Editing a nanobody against HxsD

The target is the His-Xaa-Ser system protein HxsD from Kosakonia.

Target sequence: MNYINRISSNPWDYTLYQIIDGGFVLKVIFSEGVYKVDIERYFLFAADEIIKPLDAEYMKVLLESIRCDYARFQSQEITKESVSDWLCYCG

Starting nanobody, numbered sequentially along the chain: QVQLQESGGGLVQAGGSLRLSCVASGRTSGLNSTVWFRQAPGKERKFVAAIINGRIFSAESVKGRFTISRDNAKNTVHLQMNSLKPEDTAVYYCHSNDLEERRAYWGKGTQVTVSS

All structures and binding outcomes here are computational predictions, and none has been measured.

For the p.Ala59Lys mutant, binding probably deteriorates. Ala59, in CDR2, rests against target Asp21. Lysine could in principle pair with that acid, but the mutant has no reliable modelled pose, so the contacts offer no explanation. The starting design remains the template.

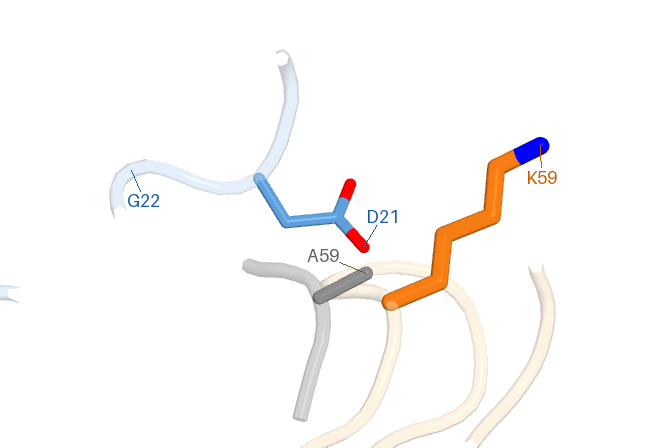
p.Ala59Lys beside target Asp21 and Gly22, with the old side chain gray, the new one orange and target residues blue. Dashes in these pictures mark polar contacts in a single prediction; some don't hold up in repeat predictions, and the text doesn't count them.

The takeaway for p.Asn53Leu is that predicted binding holds steady. This CDR2 asparagine hydrogen-bonds to the backbone of target Ser75. Leucine still touches Ser75 but cannot make the bond, which suggests the bond is dispensable. The template is unchanged.

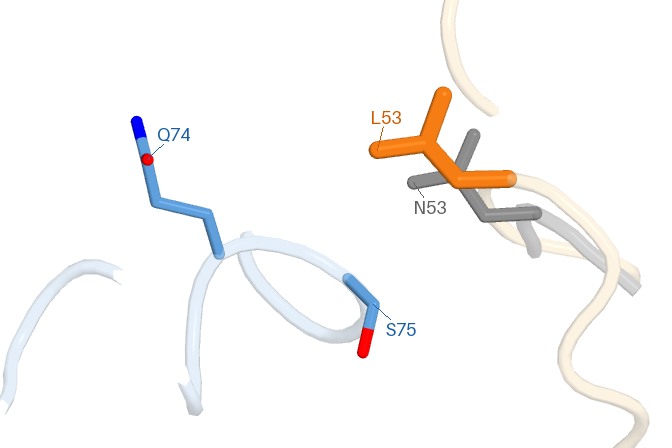
p.Asn53Leu with target Gln74 and Ser75.

With p.Phe57Ile, predicted affinity improves. Both side chains at this CDR2 position lie against target Leu44, Phe45 and Ala46, so an aliphatic group can serve this hydrophobic patch. Over in CDR3, Asn97 gains contact with target Ile78 and a hydrogen bond to target Ser82, perhaps reflecting a small change in seating. This mutant becomes the template.

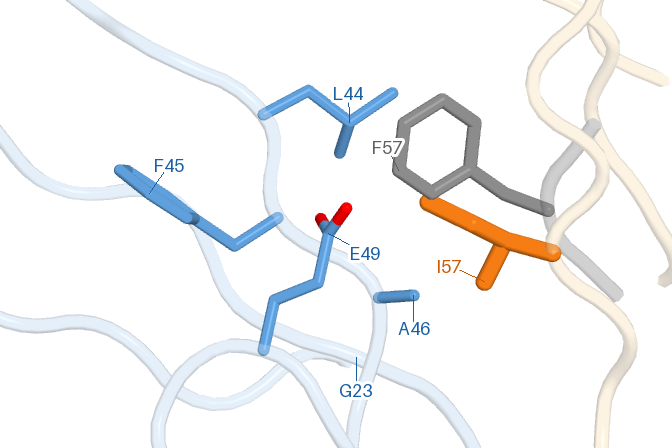
p.Phe57Ile with target Leu44, Phe45 and Ala46.

If p.Ala59Ile is made, the nanobody should bind about equally well in the model. Isoleucine keeps the contact with target Asp21 and reaches Gly22, but the neighbouring binder residues Glu60 and Ser61 lose hydrogen bonds to Asp21. Gain and loss may cancel, and Ala59 stays.

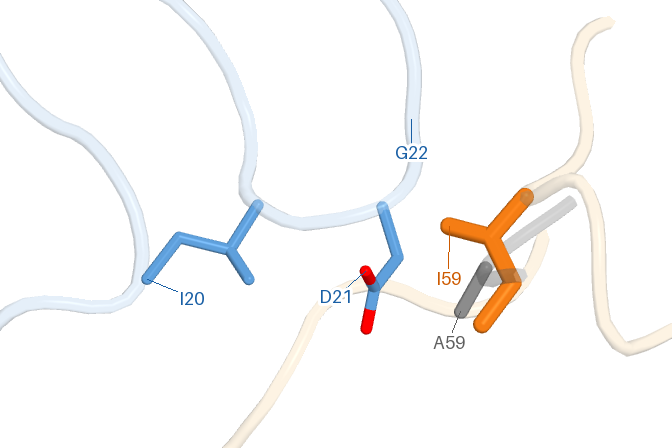
p.Ala59Ile with target Ile20, Asp21 and Gly22.

The p.Arg55Phe mutant is predicted to underperform the template. Arg55, in CDR2, forms a salt bridge with target Glu49 and leans on Gln76. No dependable pose emerges for phenylalanine, but it cannot pair with an acid, which is a plausible cause. Arg55 is kept.

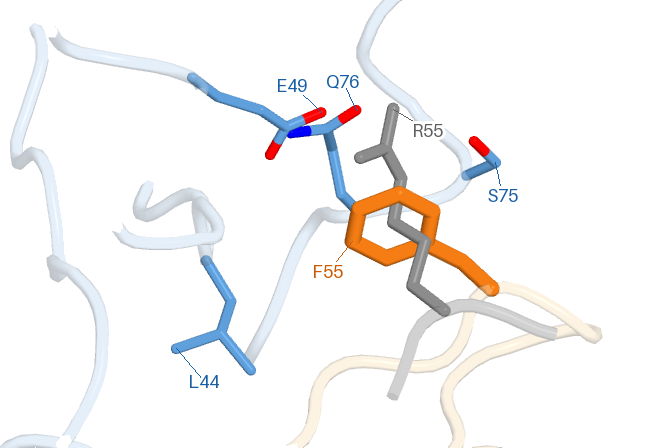
p.Arg55Phe with target Glu49, Ser75 and Gln76.

For p.Asn32Leu, p.Ile57Thr and p.Ser58Ala together, binding probably deteriorates sharply. In the template, CDR1 Asn32 hydrogen-bonds to the backbone of target Glu77, Ile57 covers the hydrophobic patch, and Ser58 only grazes target Asp21 and Gly22. Removing that amide or making position 57 more polar could each hurt, but the pose is uncertain and the edits are not separated. All are dropped.

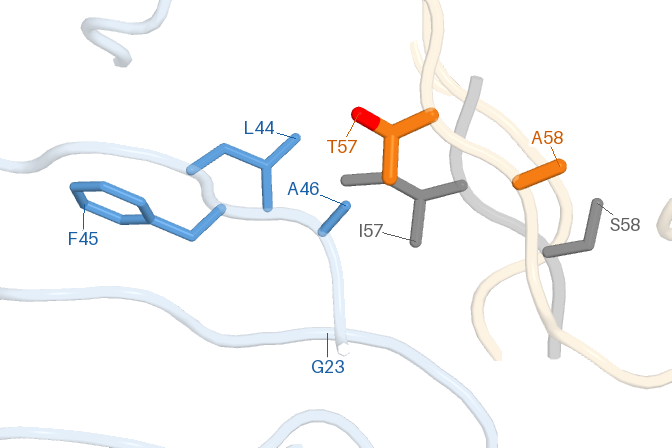
p.Ile57Thr and p.Ser58Ala with target Leu44, Phe45 and Ala46.

The takeaway for p.Arg55Leu, p.Leu99Pro and p.Arg102Gly is a large drop in predicted binding. Leucine cannot keep the salt bridge to target Glu49. In CDR3, Leu99 lies along target Glu77, Ile78 and Thr79, and proline might distort that loop, while glycine removes a positive charge and adds flexibility. With no trustworthy pose, these remain guesses, and the template stands.

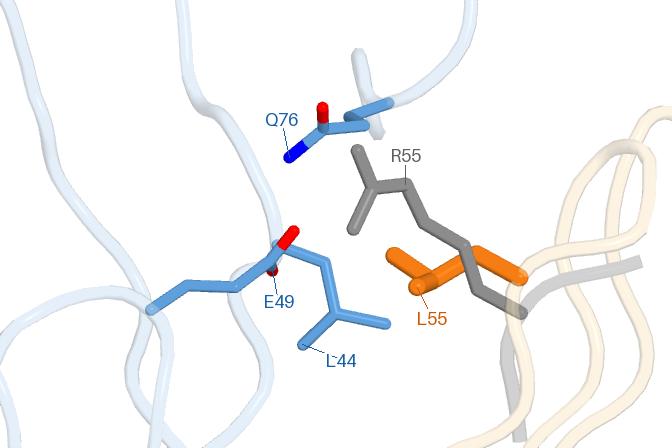
p.Arg55Leu with target Leu44, Glu49 and Gln76.

With p.Asn97Asp, predicted affinity improves greatly. Asn97 already hydrogen-bonds to target Ser82 and the backbone of target Thr79. Aspartate keeps both bonds and adds one to the Thr79 side chain, while giving up contact with target Ile78. A carboxylate is a strong acceptor for hydroxyls and backbone NH groups, which likely explains why it suits this spot despite the acidic target residues nearby. This is the new template.

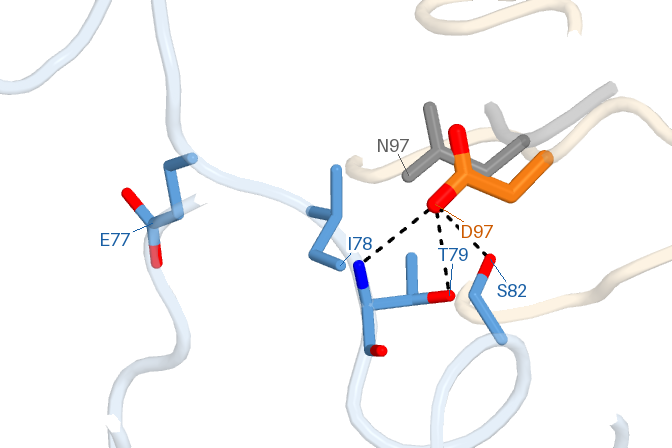
p.Asn97Asp with target Glu77, Ile78, Thr79 and Ser82.

If p.Glu101Leu is made, binding is expected to stay about the same. Neither side chain at this CDR3 position makes lasting contact with the target, so the change in charge probably has little to act on. The template stays as it is.

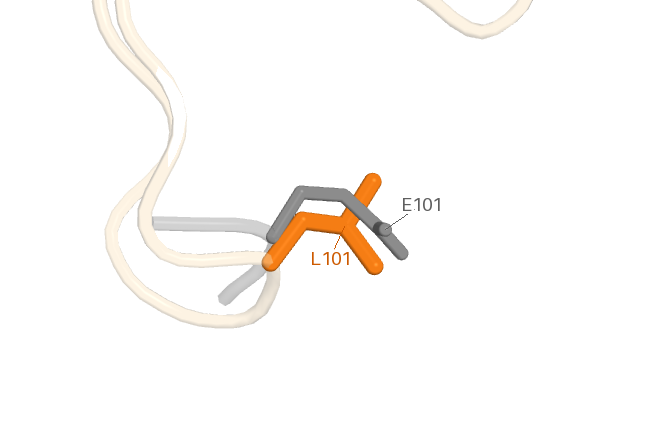
p.Glu101Leu, with no target residue close enough to be drawn.

The mutant combining p.Ile57Trp, p.Glu101Leu and p.Arg103Asn is predicted to outperform the template. Tryptophan covers target Leu44, Phe45 and Ala46 and extends to Gln76. Leu101 remains out of contact, and CDR3 position 103 only brushes target Thr79 and Glu81, before and after. In the framework, Phe37 and Glu44 gain contact with target Cys90 and Arg45 gains a backbone hydrogen bond to target Tyr89, although binder Asn53 loses its bond to target Ser75. The broader ring is an appealing explanation, and p.Glu101Leu did little alone, but nothing separates Trp57 from Asn103. All three edits enter the template.

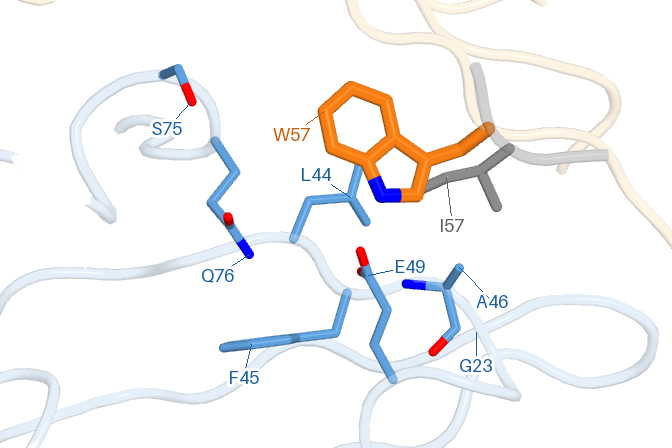
p.Ile57Trp with target Leu44, Phe45, Ala46 and Gln76.

For p.Ala50Pro, p.Ala59Leu and p.Leu99Tyr together, binding probably deteriorates a great deal. Pro50, in CDR2, makes fuller contact with target Leu44, and Leu59 still meets target Asp21, but Tyr99 keeps only Thr79 of the target pair Glu77 and Thr79. Binder Trp57 also loses target Phe45 and Gln76. Proline may disturb the shape of CDR2, though any of the edits could be responsible, and none is kept.

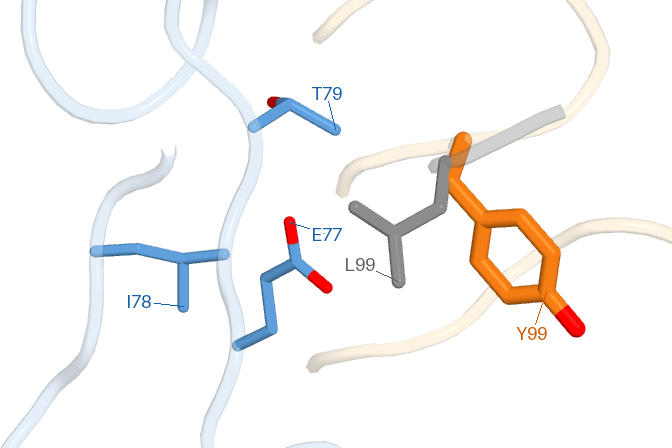
p.Leu99Tyr with target Glu77, Ile78 and Thr79.

The takeaway for p.His95Tyr is that predicted binding falls steeply. His95, at the base of CDR3, sits against target Ser82, Asp85 and Trp86 and hydrogen-bonds to the last two. Tyrosine keeps the Asp85 bond but loses Trp86 entirely. The compact imidazole, able to both donate and accept, seems to fit this helix in a way the longer phenol cannot. His95 stays.

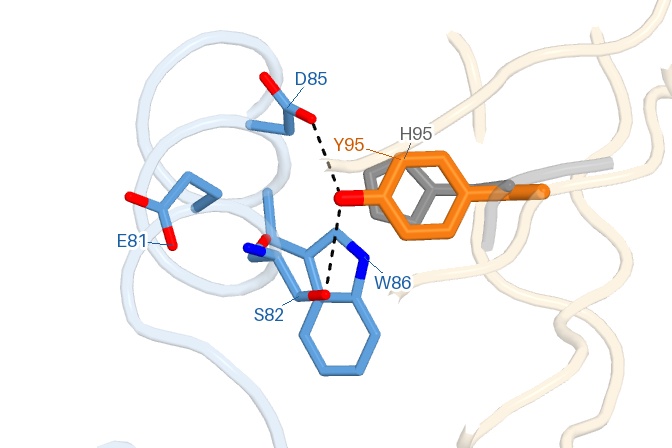
p.His95Tyr with target Ser82, Asp85 and Trp86.

With p.Ala50Ile, p.Ile52Asn and p.Asp98His, predicted affinity is badly compromised. In CDR2, Ile50 reaches target Trp86, while position 52 trades target Gln76 for Leu44, putting an amide against a hydrophobic side chain. CDR3 position 98 only skims target Thr79 either way. Crowding at 50 or polarity at 52 might be the cost, but neither is isolated. The template is retained.

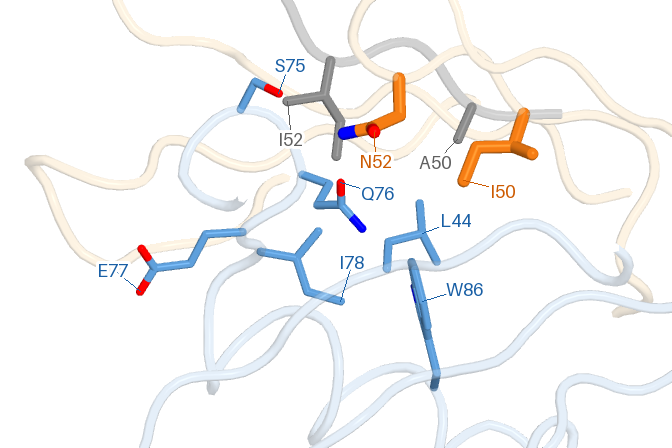
p.Ile52Asn and p.Ala50Ile with target Leu44, Gln76 and Trp86.

If p.Ala59Tyr is made, the nanobody is expected to bind worse. Tyrosine contacts target Gly22 instead of Asp21, binder Glu60 and Ser61 lose backbone hydrogen bonds to Asp21, and binder Trp57 loses target Phe45. Isoleucine also cost bonds to Asp21 without a net penalty, so the wider displacement by a long side chain may be what matters. Ala59 is kept.

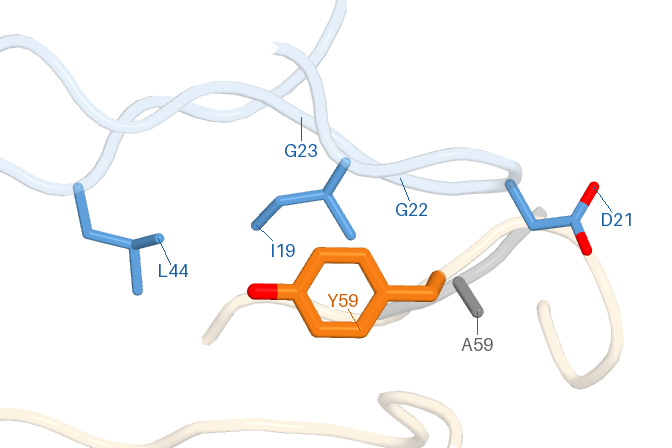
p.Ala59Tyr with target Asp21, Gly22 and Leu44.

The mutant carrying p.Ser33Gly, p.Arg55Leu and p.Leu99Lys is predicted to fall far short of the template. Leu55 merely touches target Ser75, where arginine had the Glu49 salt bridge and hydrogen bonds to Ser75 and Gln76. Lys99 gives up target Glu77 and hardly reaches Thr79, and CDR1 Gly33 loses a faint contact with target Ile78 and Ser82. The result fits the earlier Arg55 replacements, though the other edits may contribute. None is adopted.

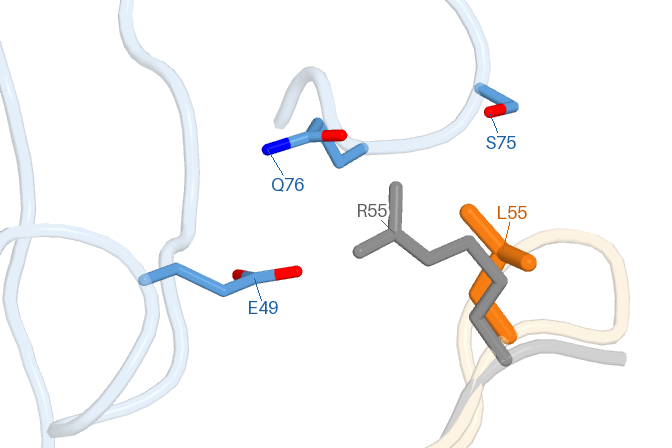
p.Arg55Leu with target Glu49, Ser75 and Gln76.

For p.Ala50Thr, p.Arg102Lys and p.Ala104Phe together, binding probably deteriorates. Thr50, like alanine, scarcely meets target Leu44. Arg102 forms a salt bridge with target Glu81 in this template, and lysine loses it despite having the same charge. Phe104, in CDR3, spreads from target Glu81 onto Ser82 and Asp85. The lost bridge or a ring on this acidic surface could be at fault, and the template is unchanged.

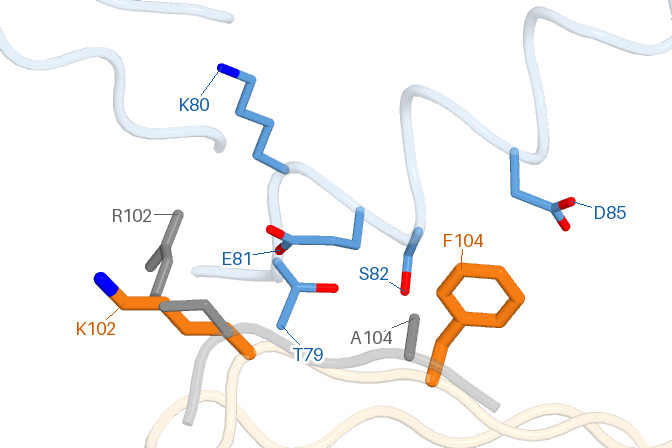
p.Ala104Phe and p.Arg102Lys with target Thr79, Glu81, Ser82 and Asp85.

The takeaway for p.Ala104Arg is much weaker predicted binding. Arginine keeps contact with target Glu81 and adds a salt bridge to Asp85. However, binder His95 no longer presses against Asp85, and framework contacts with target Cys90 and the Tyr89 backbone disappear. As with phenylalanine, bulk here may cost more in fit than the new contacts repay. Ala104 stays.

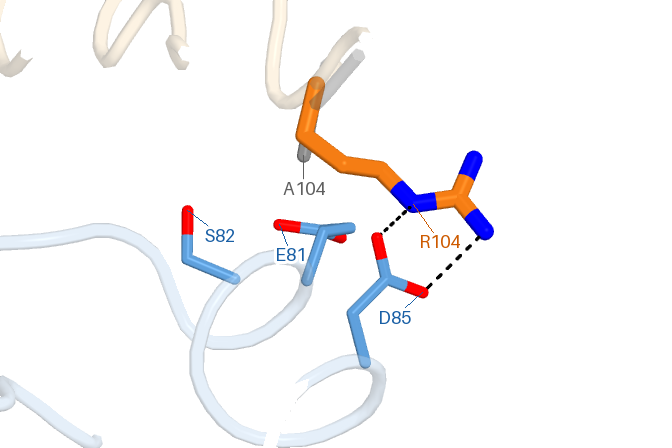
p.Ala104Arg with target Glu81, Ser82 and Asp85.

With p.Asn53Asp, predicted affinity is compromised. Asn53 only grazes target Gln74 and Ser75 in this template, and aspartate makes no lasting contact. The distant framework contacts with target Cys90 and the Tyr89 backbone are lost again. Since leucine was tolerated earlier, negative charge near an acidic target may be the problem, but the local contacts do not establish that. The edit is dropped.

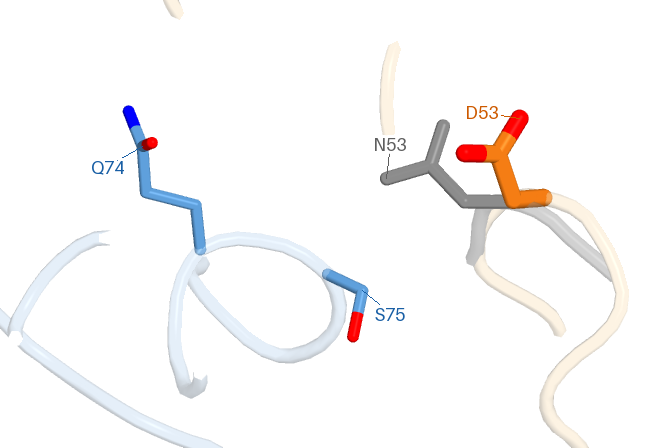
p.Asn53Asp with target Gln74 and Ser75.

The best design overall is the tenth mutant, which differs from the start by p.Phe57Trp, p.Asn97Asp, p.Glu101Leu and p.Arg103Asn. It has a confidently modelled interface and is predicted to bind far better than the starting nanobody.

Final sequence: QVQLQESGGGLVQAGGSLRLSCVASGRTSGLNSTVWFRQAPGKERKFVAAIINGRIWSAESVKGRFTISRDNAKNTVHLQMNSLKPEDTAVYYCHSDDLELRNAYWGKGTQVTVSS

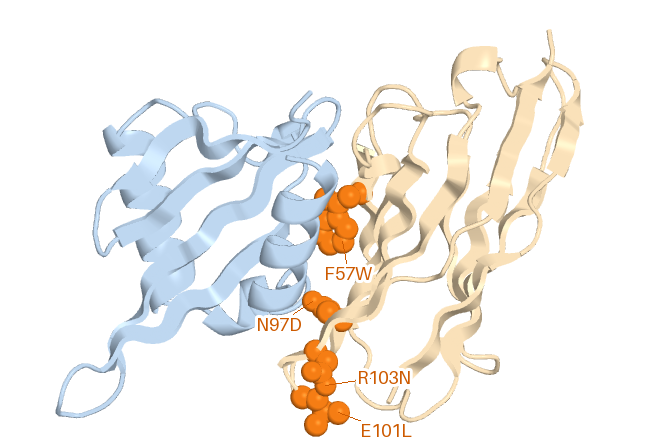
The whole final complex, with the target pale blue, the binder pale orange and the side chains that differ from the start as orange spheres.

In CDR3, the predictions favor aspartate at 97 to accept hydrogen bonds from target Thr79 and Ser82, and histidine at 95 against target Asp85 and Trp86. In CDR2, they favor arginine at 55 for target Glu49 and a hydrophobic side chain at 57 over target Leu44, Phe45 and Ala46, with tryptophan in the best design. Leu99 and Arg102 look worth keeping, though they were only changed alongside other edits. The binder's Phe37, Glu44 and Arg45 add contacts around target Tyr89 and Cys90, several of which vanish in many of the weaker mutants.

The predictions argue against lysine or tyrosine at binder position 59, tyrosine at 95, bulk at 104, aspartate at 53 and hydrophobic replacements for Arg55. On this target, they favor side chains that preserve the existing fit over larger ones that add a contact but displace others.